Client: The target is the heat shock protein HslJ from Photobacterium sp.

Target sequence: MQFNLKTSLLAVALPVLATACVSNGGNNNFRDVTPQKLQHNKWELVSINGEQIQTNNHQTAPFIEIGANLETNGNTGCNNFKGTGELGERKFRVNRMAMTRKMCPGNANDIEKAVFNTLSDWSEIAVPNNLLIIQDDENTLEFKRAK

Starting minibinder: SIKEIAKEFKKIVKKKPKKLSKADKKRLKELAKELEEIEDEEDKEDKENLLDFIDFYIRMYPKNSKLVYKLAMSL

Co-folded model of the target and the binder:
């Protein structure tokens, strides 16, 4: 909501709700990613380490789809994968990540390796706006929320 | 104020996306502390969003400054 429009008007609204809704002003650790932010979304990979993915060579953008209970499936641009998402304090991995084994042309293999290595072990995670960022020591993956 | 802190954050982000200097990192941590001390229920969502961006910028900046800059400029 517009933060500069309501500065003087809403100072009164709180006395009755203080017991229920005030649970320490909502988000005590606003940097934690929640299952609700991730679930029921398809996330299309748009860049690795700041370099945009070339989709014209593959016709399908790599993606990760996160469903109920963080059950996870996706495509690396070549192979399909599935597993169980696990969410820690600002960390994420796909546990028991199983992947098909098609032969991949050129750069699709590099993309697949980056996606697999970053998702299969604990990585930093953030969900700024409609983006999903997953980053380990080697790679930063940028996904956008698919329509 | 939250608005003044946001303005100062944007100013730091606009300087150099390549590397976060020690001085700027220290300043961002100070801004985050100032922001946490503001108790303004009317602007609570704006406060939390700004804290999220500052944390994201500090935590993720060294590895992908181009992405962080893009996100900060969309504020």

Consultant: Every structure and binding outcome discussed here comes from a computer prediction rather than a measurement.

Client: What does E42R+F53M+R59M do to the binder?

Consultant: Computed binding goes down, and the variant has no reliable placement on the target. Beforehand, loop residue E42 has no lasting contact, while in helix 3 F53 only grazes target N129. R59 forms a salt bridge with target E124, despite lying against the like-charged target R90. Methionine cannot keep that bridge, a plausible cost, though the swaps are not tested separately.

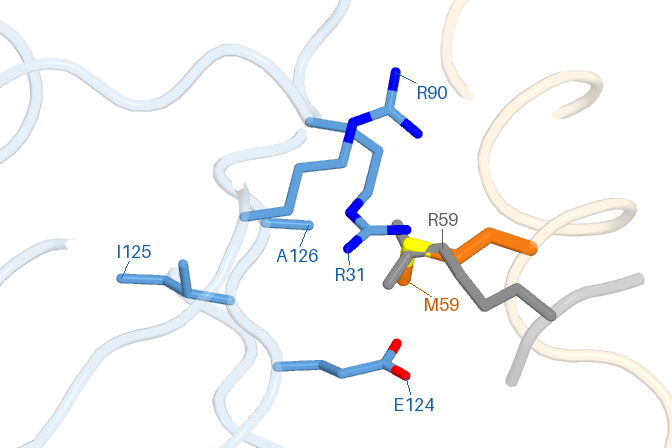
R59M is shown near target R31, R90, E124, I125 and A126, with the old side chain gray, the new one orange and target residues blue. In every panel, a dashed line is a polar contact in that particular model; a bond that most other predictions lack is treated as absent in the text.

Client: What about K63R, in helix 3?

Consultant: Computed binding holds level. The lysine rests against target Q135 and forms a salt bridge with target D137. In a shifted pose, arginine stays against Q135 but gives up the bridge for a hydrogen bond to the target backbone at D136, apparently an even trade.

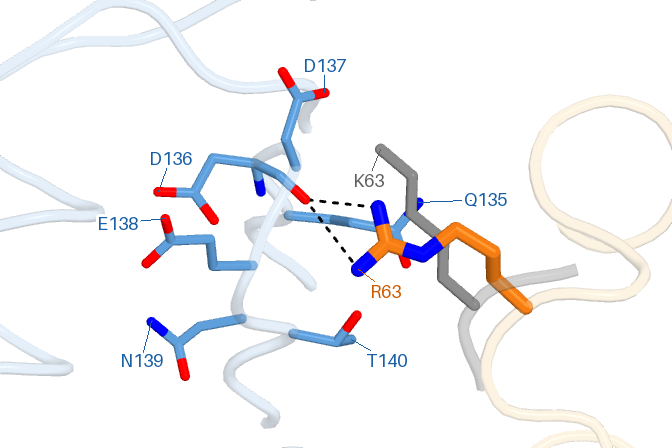
K63R is shown with target Q135, D136, D137 and T140.

Client: And N64D, in the loop after that helix?

Consultant: It makes little difference in silico. The asparagine touches target T140, whereas the aspartate finds no stable partner as the pose moves. That contact seems dispensable here.

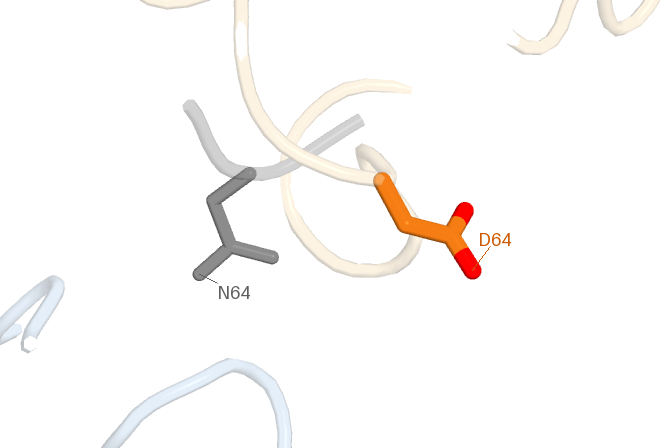
N64D is shown with the old binder laid onto the new pose and no target residue close enough to draw.

Client: How does K44E+E48A+K66R fare?

Consultant: It underperforms in silico, and its docking becomes uncertain. Binder K44 and E48 in helix 3 and K66 in helix 4 have no consistent target partners to lose, so the contacts do not explain this.

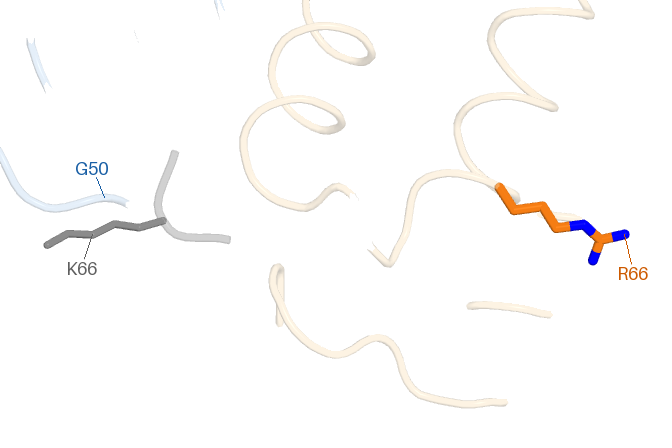
K66R is shown near target G50, with the variant laid onto the earlier pose.

Client: What happens with E42D+E48K+F53Y?

Consultant: This combination is predicted to weaken binding, leaving no trustworthy pose. It shortens an acidic loop residue, reverses a charge on helix 3 and adds a hydroxyl to the ring that brushes target N129. None of the original side chains is firmly engaged, and no single swap can be blamed.

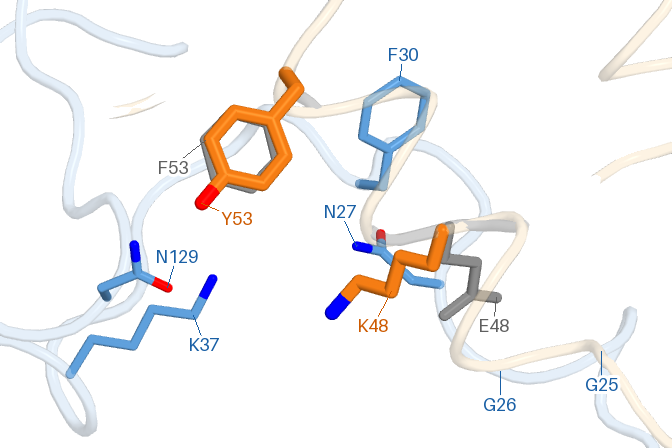
F53Y and E48K are shown near target F30, K37 and N129, with the variant laid onto the earlier pose.

Client: And D46E+F56K+K66I?

Consultant: It comes out behind in the prediction, without a settled binding mode. Binder D46 and K66 make no regular contact, but F56, in helix 3, lies on target A126, P128 and I133. Putting a charge on that nonpolar patch is a likely problem, although the accompanying swaps prevent a firm conclusion.

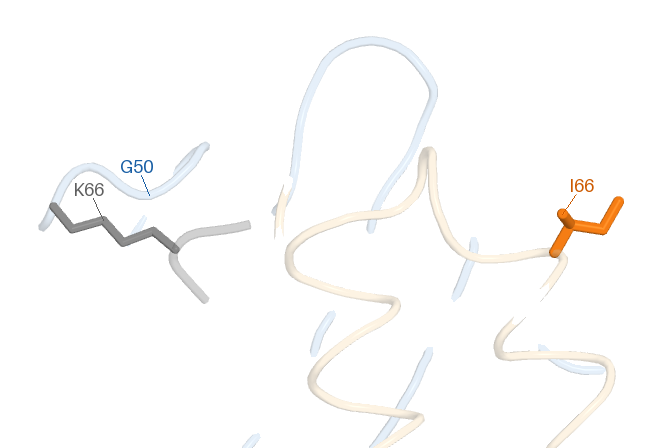
K66I is shown near target G50, with the variant laid onto the earlier pose.

Client: What does K44D do alone?

Consultant: It is expected to hurt, and the binder's position becomes doubtful. K44 holds no target residue, so contacts offer no explanation. Both variants with an acid here fall behind, perhaps because it adds repulsion to an already acidic stretch of the binder.

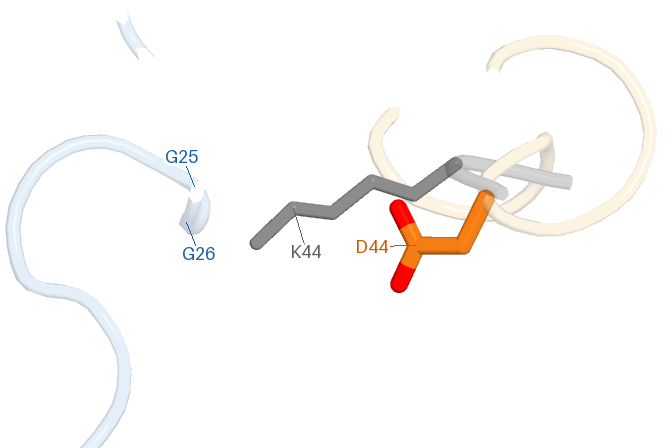
K44D is shown near target G25 and G26, with the variant laid onto the earlier pose.

Client: What about D43E, in the loop before helix 3?

Consultant: Computed binding drops, with no dependable pose. The swap keeps the charge and adds just a methylene to a residue without a regular target partner, so the cause is unclear.

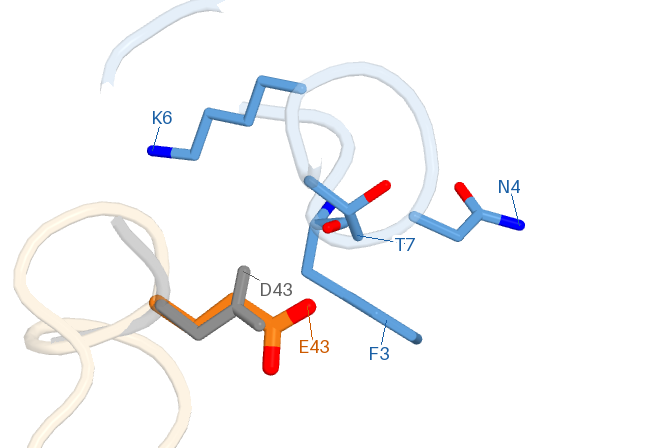
D43E is shown near target F3, N4, K6 and T7, with the variant laid onto the earlier pose.

Client: How does K3P+M60N+N64S compare?

Consultant: It comes out about even in the prediction. Position 3, in helix 1, stays out of the interface. M60, in helix 3, lies across target E124, I133 and Q135, while its asparagine replacement hydrogen bonds to Q135. Serine 64 goes beyond asparagine's simple contact with target T140, hydrogen bonding to both T140 and Q135. The pose shifts and binder R59 loses its bridge to E124, so the new polar contacts may just offset the losses.

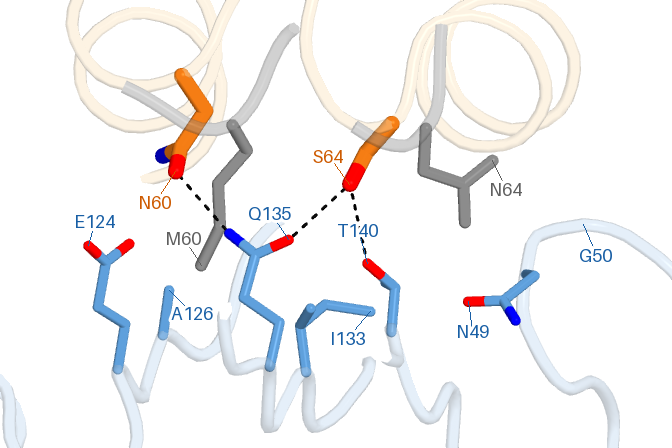
M60N and N64S are shown with target E124, I133, Q135 and T140.

Client: And L71F, in helix 4?

Consultant: Computed binding is essentially unchanged. The leucine sits against target P128 and L131, but the bulkier ring keeps neither contact. As the binder shifts, its K66 reaches target G50 and its N64 leaves target T140. Extra size brings no apparent benefit.

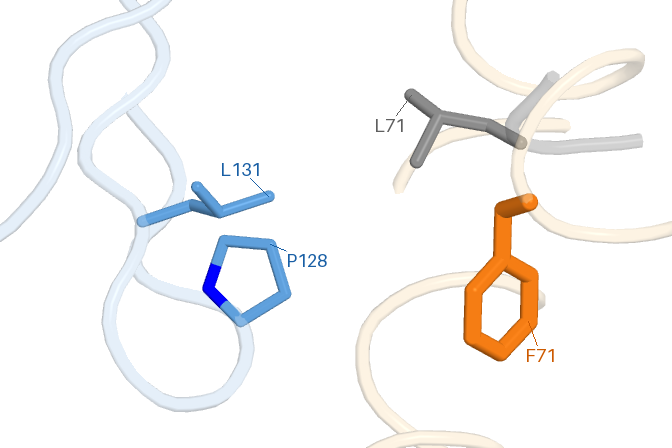
L71F is shown with target P128 and L131.

Client: What does F56M do?

Consultant: Computed binding goes up sharply, making this the running best. Phenylalanine spans target A126, P128 and I133, while methionine touches only A126. The pose shifts, however, bringing binder L67 against target T140 and binder L71 against I133. A flexible side chain that remains nonpolar may let helix 4 seat better than the rigid ring allows.

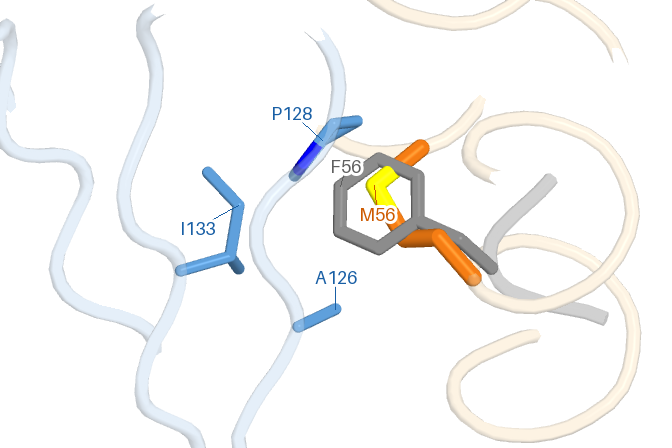
F56M is shown with target A126, P128 and I133.

Client: With M56 in place, what about L20I+D43N+S65P?

Consultant: It outperforms by a wide margin in silico and becomes the running best, with all three swaps carried forward. None of these positions holds the target before or after. Elsewhere, binder K63 gains contact with target D137, binder N64 loses a hydrogen bond to target T140, and binder L67 leaves target E142, which hardly explains the gain. Proline might steady the start of helix 4, and N43 removes a charge from an acidic loop, but the credit cannot be divided between these and the other loop swap, L20I.

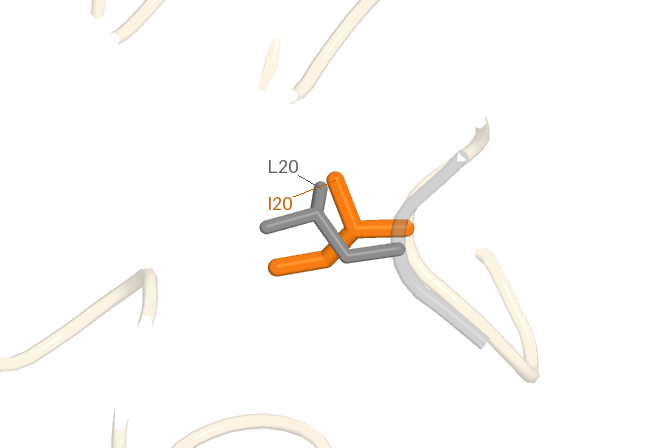
L20I is shown with no target residue close enough to draw.

Client: How does F53W fare on that design?

Consultant: It is predicted to weaken binding. F53 now lies against target P128 and N129. Tryptophan keeps P128, reaches target L131 and hydrogen bonds to N129, and binder M56 also gains P128. But binder M60 loses its backbone hydrogen bond to target Q135, and binder L71 comes off target I133. The local gains seem to cost more elsewhere in the interface.

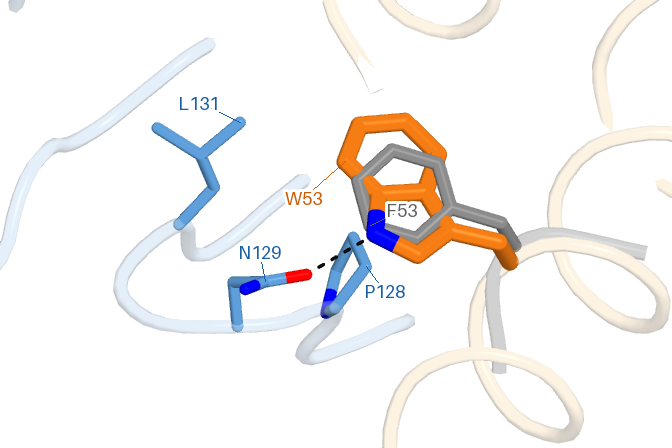
F53W is shown with target P128, N129 and L131.

Client: What does N64D do in this setting?

Consultant: Computed binding stays about the same, so the running best stands. Here the asparagine hydrogen bonds to target N49 and touches target T140. Aspartate lets go of N49 and hydrogen bonds to T140, while binder L67 regains target E142. This loop position appears to accept different small polar residues.

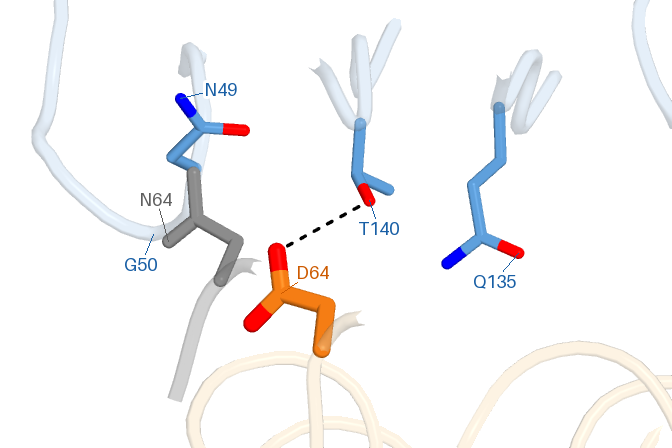
N64D is shown with target N49, G50, Q135 and T140.

Client: And D52L, in helix 3?

Consultant: Computed binding goes down steeply. The aspartate forms salt bridges with target R31 and K37 and touches target P128. Leucine keeps only P128, and binder E48 loses its own bridge to R31 as well. A similarly sized nonpolar side chain apparently cannot replace the charge facing these basic residues.

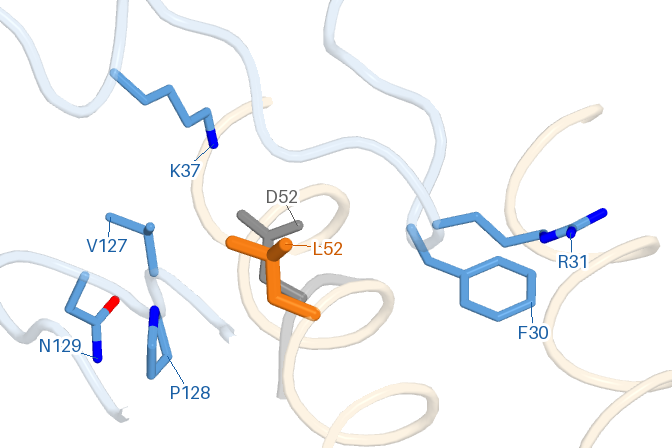
D52L is shown with target R31, K37 and P128.

Client: What about M60T+N64A+L71F?

Consultant: It comes out far behind in the prediction, with no credible docking. In the running best, M60 covers target E124, I125, A126, I133 and Q135, N64 hydrogen bonds to target N49, and L71 rests on I133. Short, branched threonine probably cannot match methionine's reach, and alanine has no hydrogen-bonding side chain. Still, other variants tolerate changes at each of these positions in earlier designs, so the culprit is uncertain.

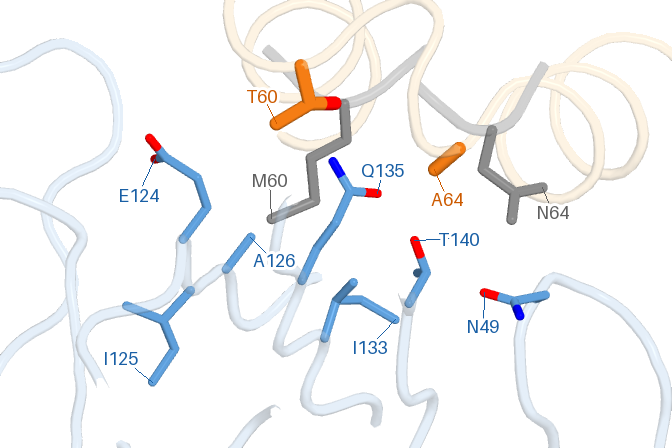
M60T and N64A are shown with target N49, E124, A126, I133, Q135 and T140.

Client: Which design is best overall?

Consultant: The one carrying L20I+D43N+F56M+S65P. It far outperforms the start in silico, and its interface is predicted with confidence.

Final sequence: SIKEIAKEFKKIVKKKPKKISKADKKRLKELAKELEEIEDEENKEDKENLLDFIDMYIRMYPKNPKLVYKLAMSL

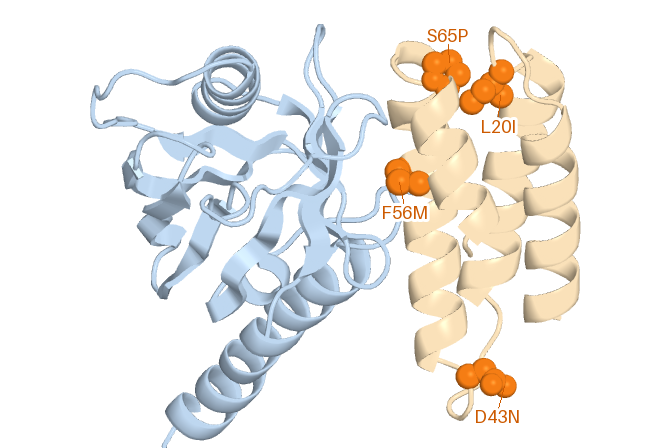
The final complex is shown with the target pale blue, the binder pale orange and side chains that differ from the start as orange spheres.

Client: So what does this target want from a binder?

Consultant: The predictions favor a helix 3 with charged residues flanking a nonpolar middle. Binder D52 pairs with target R31 and K37 and has the clearest case for staying acidic. Binder E48 and D55 add bridges to target R31 and R90, while the basic R59 and K63 meet target E124 and D137.

In the middle, they favor flexible methionine at binder position 56, against target A126, and keeping M60 across the target strands and F53 beside target P128 and N129. Beyond the helix, a small polar residue suits position 64, and leucines 67 and 71 rest by target T140 and I133. Binder I20, N43 and P65 are best kept as a set.

The predictions argue against leucine at 52, tryptophan at 53 and a return to phenylalanine at 56. From the starting design, they also disfavor glutamate at 43 and aspartate at 44. Lysine at 56 and threonine at 60 are suspect, though only seen alongside other swaps.